Our target is a putative nucleotidyltransferase from Cyanophyceae.

Here is its sequence: MSSLILSRQLQQTLKQLKQQLQNTYQDQLVNLILFGSQARGDAEPDSDVDILVILAKDVNPVAEIKHNNPLISGLSLETDQLINCIYLSEKDWHHLKTPLLQNIRKEGIFV

And here is the starting minibinder: QTYDLAKYKKLNILAVVDKGKLKVKKVKAFPDDLDKGKYKIELKDNKLKVTPTDKDASKFKDLKNFKVGRKEADDGKIKVYATGYAEQ

Every structure and outcome you will meet is a computed prediction, and none has been measured.

## Mutant 1

For the Asn12Arg and Gly69Phe variant, predicted affinity holds about steady. Binder position 12 trades packing on target Leu82 for a salt bridge to target Asp48, while the phenylalanine covers the target's helical Asn69, Pro70 and Ser73. Contacts also shift at the binder's N-terminus, perhaps offsetting any benefit. The starting design remains our incumbent, the best so far.

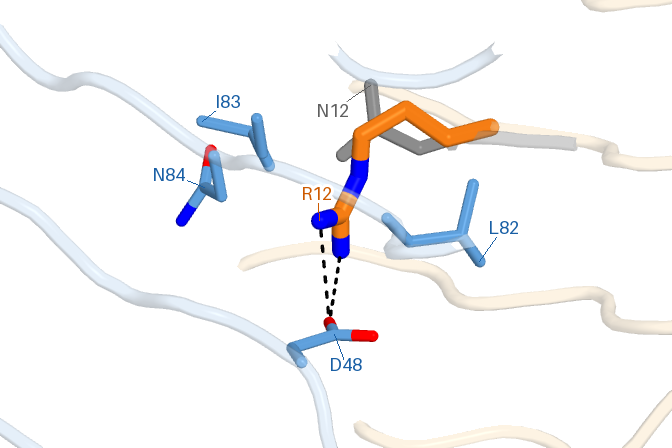
Here is Asn12Arg, old side chain gray and new one orange, with target Asp48, Leu82 and Asn84 in blue. These views use one predicted model apiece and draw its polar contacts as dashes; a bond that most other predictions lack is treated as absent in the text.

## Mutant 2

Swap in Lys26Arg and Tyr85Pro, and we expect a weaker binder, so neither stays. Binder Lys26 originally hydrogen-bonds to the backbone of target Asp46 and Asp80, and binder Tyr85 lies against target Val62, Ile65 and Lys66. The mutant cannot be placed reliably, but proline plausibly disturbs its strand.

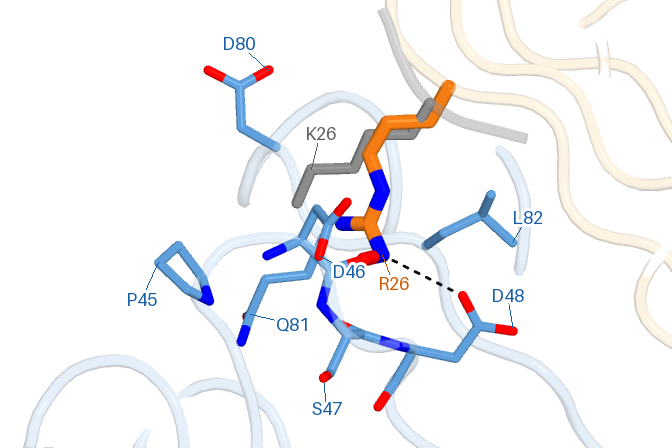
We see Lys26Arg beside target Asp46, Asp48, Asp80 and Leu82.

## Mutant 3

Compared with the incumbent, the binder carrying Leu5Lys and Tyr85Pro shows a predicted loss of affinity, and we drop it. Its pose is uncertain. Besides repeating the proline, it puts a charge where the binder's loop meets hydrophobic target Leu100 and Leu101. Either could hurt.

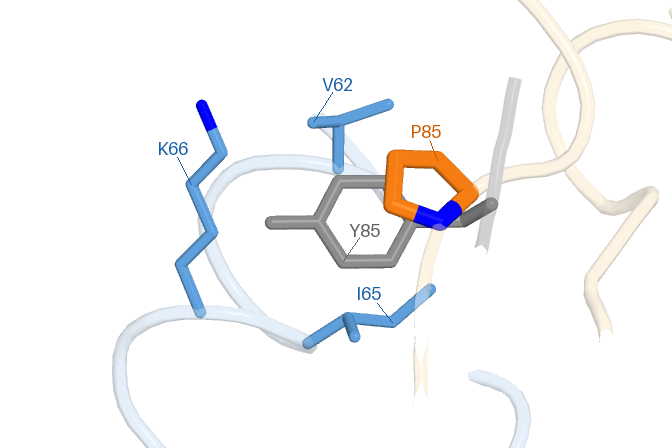
This is Tyr85Pro with target Val62, Ile65 and Lys66.

## Mutant 4

Our model estimates that Tyr8Asn with Lys26Glu sharply diminishes binding, so both go. With no trustworthy pose, we reason from the old contacts: asparagine removes the ring resting on target Pro61, and glutamate may be repelled by target Asp46 and Asp80.

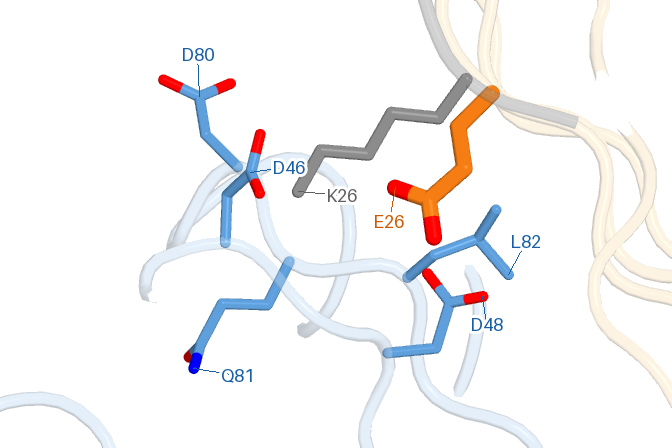
Lys26Glu is laid onto the earlier design's pose, near target Asp46, Asp48 and Asp80.

## Mutant 5

For the Leu14Arg and Tyr81Phe variant, predicted affinity declines, and the incumbent stays. Binder Leu14 normally touches target Asp80, while binder Tyr81 lies along target Ser73, Ser76 and Leu77 and hydrogen-bonds to the backbone of target Ile83. Losing the tyrosine hydroxyl could matter, though the new geometry is unresolved.

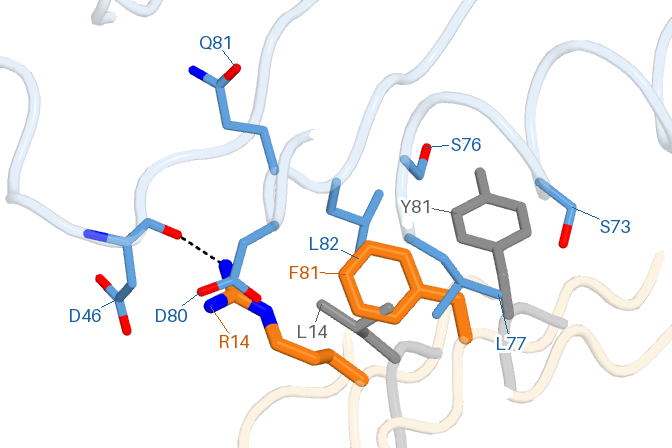
Tyr81Phe and Leu14Arg appear with target Ser73, Ser76, Leu77 and Asp80.

## Mutant 6

Swap in Phe30Met, and the modelled binder does about as well as the incumbent, which we keep. The ring packs against target Ile86 and Leu100, whereas methionine only grazes them, suggesting that snug packing here is dispensable.

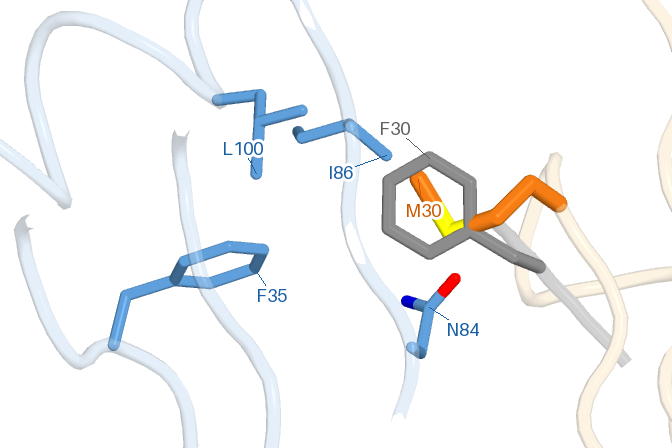
Here is Phe30Met among target Phe35, Asn84, Ile86 and Leu100.

## Mutant 7

Against the incumbent, the binder carrying Gln1Arg and Glu87Asp shows essentially no change in predicted affinity. Binder position 1 gives up a faint contact with target Asp92, and the shorter aspartate hardly reaches target Val62. Neither contact seems decisive, and neither mutation is kept.

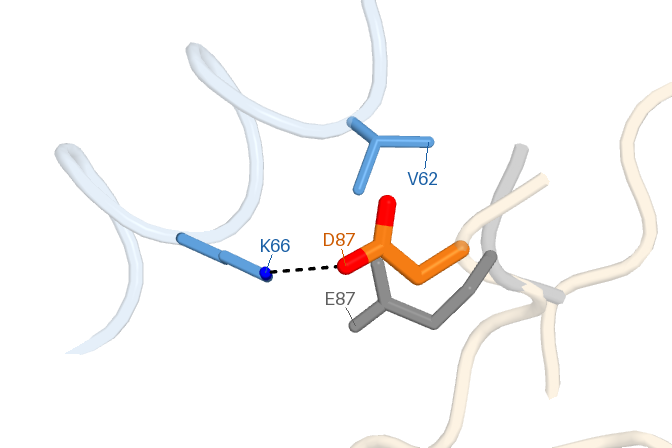
Glu87Asp is shown with target Val62 and Lys66.

## Mutant 8

Our model estimates that Lys26Arg with Tyr85His leaves binding about the same, so the incumbent stands. The arginine forms a salt bridge with target Asp46, but binder Lys28 loses its bridge to target Asp48, possibly an even trade. Histidine preserves the packing against target Val62 and Lys66.

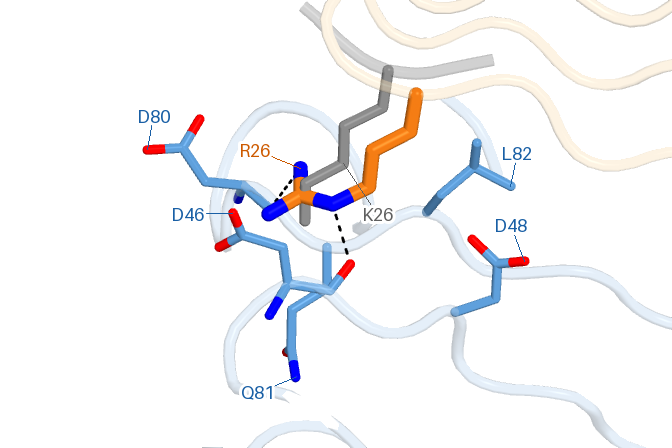
This view shows Lys26Arg with target Asp46, Asp48 and Asp80.

## Mutant 9

For the Phe30Ile and Tyr85Glu variant, computed affinity falls, and we discard it. No dependable pose emerges. The binder loses rings facing target Ile86 and Val62, and glutamate may suit the partly hydrophobic surface around the latter poorly.

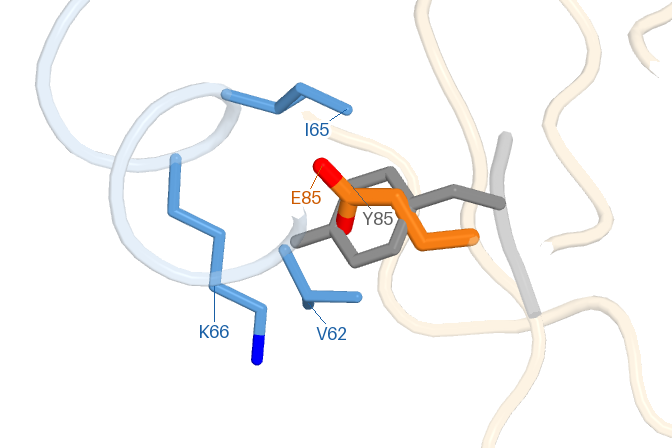
We see Tyr85Glu beside target Val62, Ile65 and Lys66.

## Mutant 10

Swap in Gly69His and Thr83Val, and we get a predicted stronger binder, our new incumbent. Where glycine scarcely meets the target helix, histidine packs against and hydrogen-bonds to target Asn69 and Ser73. Valine, like threonine, only brushes target Ile65 and Asn69. Histidine offers the more visible explanation, but valine favors strands and may contribute too.

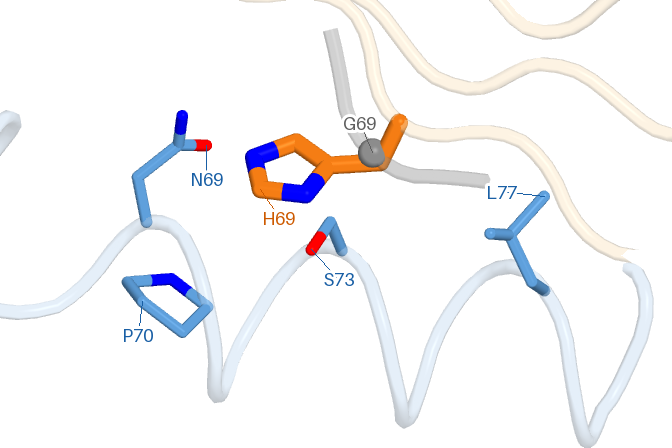
Gly69His appears with target Asn69, Pro70, Ser73 and Leu77.

## Mutant 11

Compared with that incumbent, the binder carrying Lys26Arg and Tyr81Arg gains predicted affinity, and both mutations go forward. Binder Arg26 keeps the bond to target Asp46's backbone and adds a salt bridge to target Asp48.

Binder Arg81 retains tyrosine's helix packing and adds hydrogen bonds to target Asn69, Ser73 and the Ile83 backbone, although binder His69 loses its bond to target Asn69. Arginine's long stem and polar tip seem to suit both sites, but we cannot divide the credit.

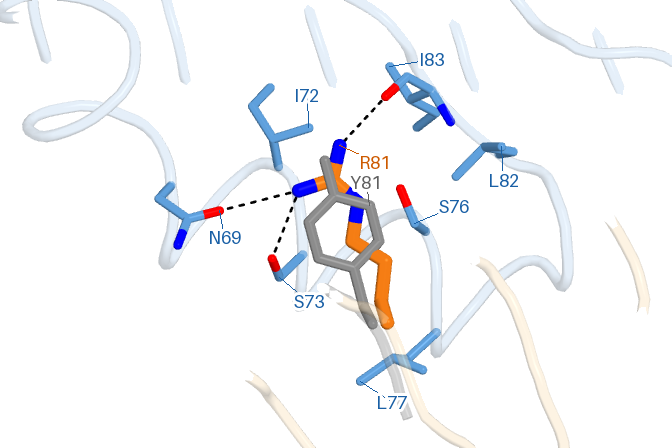
Here is Tyr81Arg with target Asn69, Ser73, Leu77 and Ile83.

## Mutant 12

Our model estimates that Tyr85Asp diminishes binding, so tyrosine stays. Its ring spans target Val62, Ile65 and Lys66, whereas aspartate just skims the lysine. This lone mutation suggests that a short acid cannot replace that packing, even with a positive charge nearby.

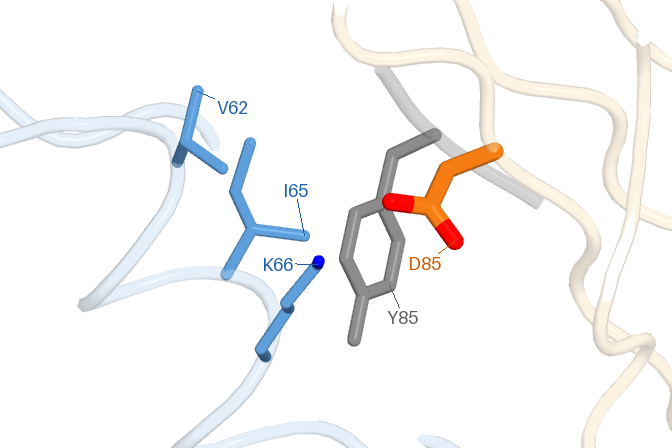
This is Tyr85Asp beside target Val62, Ile65 and Lys66.

## Mutant 13

For the Lys28Glu and Lys71Pro variant, predicted affinity drops steeply, and we keep neither. In the incumbent, binder Lys28 pairs with target Asp50, and binder Lys71 rests on target Leu77. Charge repulsion and a proline-distorted strand are both plausible, with no reliable pose to check.

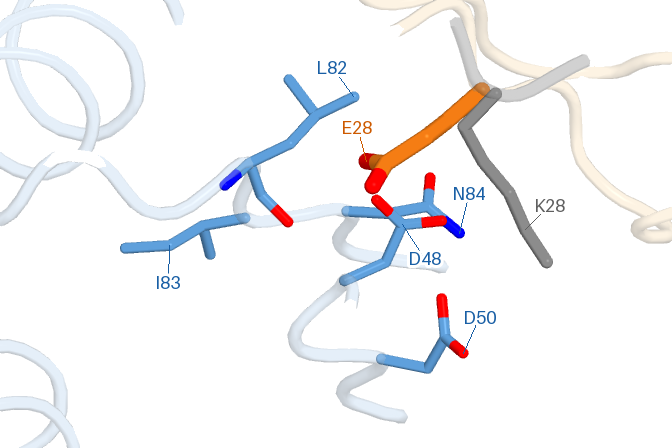
Lys28Glu is overlaid on the earlier design's pose, near target Asp48, Asp50 and Asn84.

## Mutant 14

Swap in Val27Leu, and the binder is predicted to hold more tightly, becoming the incumbent. Either side chain only grazes target Leu82, with leucine also brushing target Asp48, so the effect is probably indirect. Elsewhere, binder Phe66 settles onto target Val62, Ile65 and Lys66, while binder Tyr85 releases the last two and binder His69 loses its bond to target Ser73. Leucine may adjust how the binder's sheet sits.

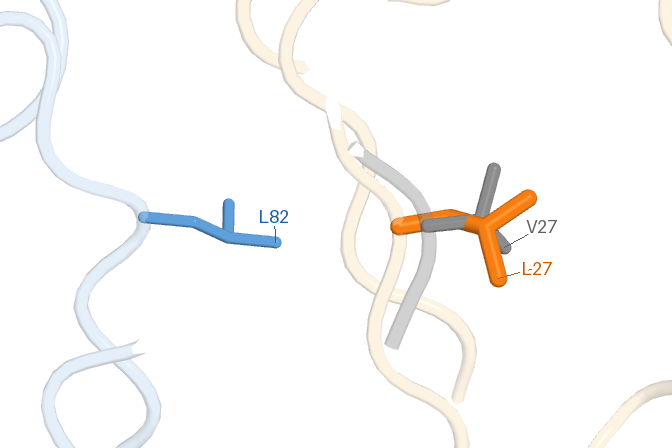
Val27Leu is shown with target Leu82.

## Mutant 15

Relative to the incumbent, the binder carrying Ile78Val shows no real change in computed affinity, and we leave it behind. Neither side chain makes lasting contact with the target. Binder Arg26 gains a salt bridge to target Asp46, without evident benefit.

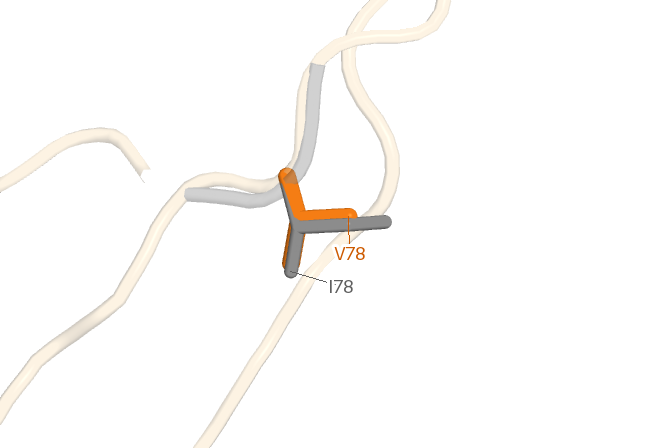
Here is Ile78Val, with no target residue close enough to draw.

## Mutant 16

Our model estimates that Arg70Thr with Lys71Arg greatly weakens binding, so both go. Binder position 70 still only brushes target Leu77, and position 71 extends its packing from that leucine to target Glu78. Binder Tyr8, however, leaves target Val62 and Ile65. That may contribute, but the contacts hardly explain so large a loss.

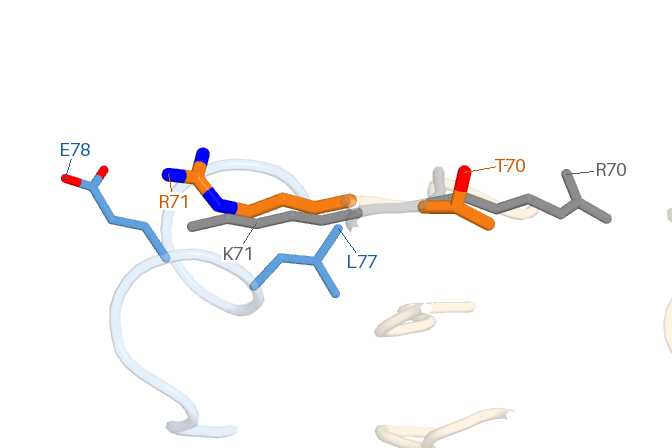
Lys71Arg and Arg70Thr appear beside target Leu77 and Glu78.

## Mutant 17

For the Lys10Arg and Lys71Phe variant, predicted affinity declines sharply, and the incumbent stays. Arginine keeps binder Lys10's hydrogen bond to the backbone of target Cys85 but loses the one to target Asn84. Phenylalanine still meets target Leu77, while binder Arg26 loses its bridge to target Asp48. Those polar losses may be responsible.

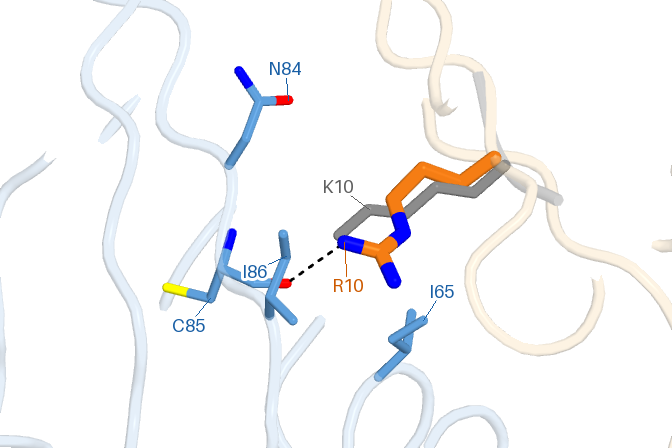
We see Lys10Arg with target Ile65, Asn84, Cys85 and Ile86.

## Mutant 18

Swap in Gln1Leu and Glu87Leu, and we expect a far weaker binder, which we discard. Locally, little changes: binder position 1 now skims target Asp58, and position 87 still touches target Val62. But binder Phe66 loses its packing on the target helix, a possible cause, even though binder Tyr85 regains contacts there.

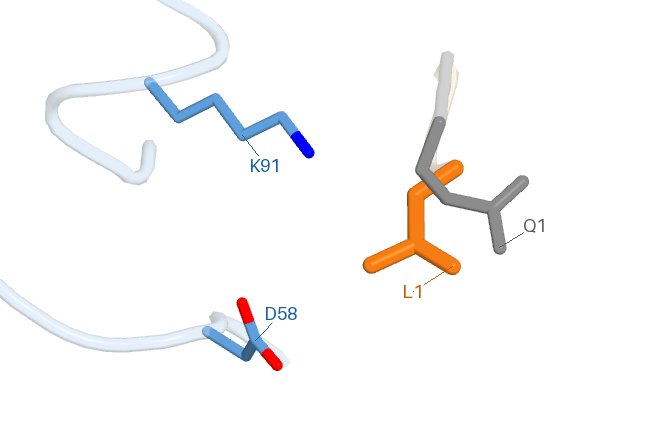
This is Gln1Leu near target Asp58 and Lys91.

## Mutant 19

Compared with the incumbent, the binder carrying Tyr8Leu and Tyr85Ile loses predicted affinity and is not kept. Leucine only grazes target Pro61, Val62 and Ile65, where binder Tyr8 packs. Isoleucine touches the latter two, but binder Phe66 lets go of them. Reduced aromatic coverage is a reasonable explanation.

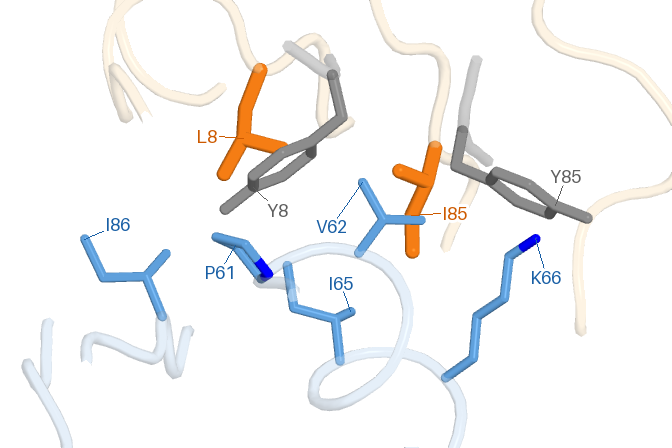
Tyr8Leu and Tyr85Ile appear with target Pro61, Val62, Ile65 and Lys66.

## What this target wants

Our best design is mutant 14, carrying Lys26Arg, Val27Leu, Gly69His, Tyr81Arg and Thr83Val. It is predicted to bind far better than the start, with a confidently modelled interface.

Here is its sequence: QTYDLAKYKKLNILAVVDKGKLKVKRLKAFPDDLDKGKYKIELKDNKLKVTPTDKDASKFKDLKNFKVHRKEADDGKIKVRAVGYAEQ

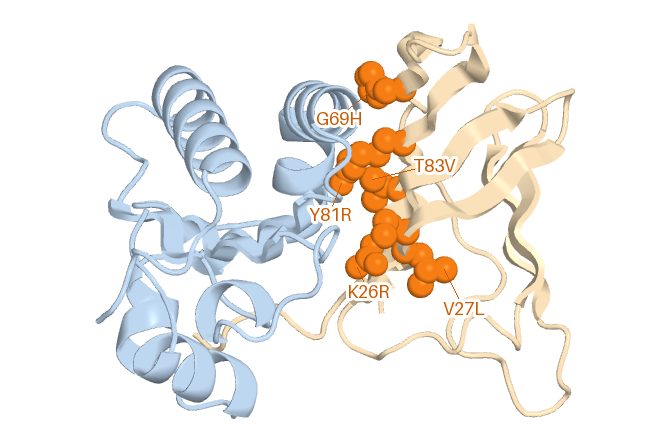
The whole final complex shows the target in pale blue, the binder in pale orange and the changed side chains as orange spheres.

So what do the predictions favor? First, positive side chains facing the target's acids: binder Arg26, Lys28 and Lys79 pair with target Asp48, Asp50 and Asp80, respectively. Second, polar side chains that fit closely: binder His69 and Arg81 lie along the target helix around Ser73, while binder Arg81 and Lys10 hydrogen-bond to the target strand from Ile83 to Cys85. Third, aromatic cover around target Val62 and Ile65, supplied by binder Tyr8, Phe66 and Tyr85, apparently helped indirectly by binder Leu27.

The predictions argue against aspartate at binder position 85. More tentatively, because these mutations come in pairs, they disfavor prolines in the binder's strands, acids at its positions 26 and 28, smaller side chains at position 8, and replacing its Lys10 or Lys71, even with arginine.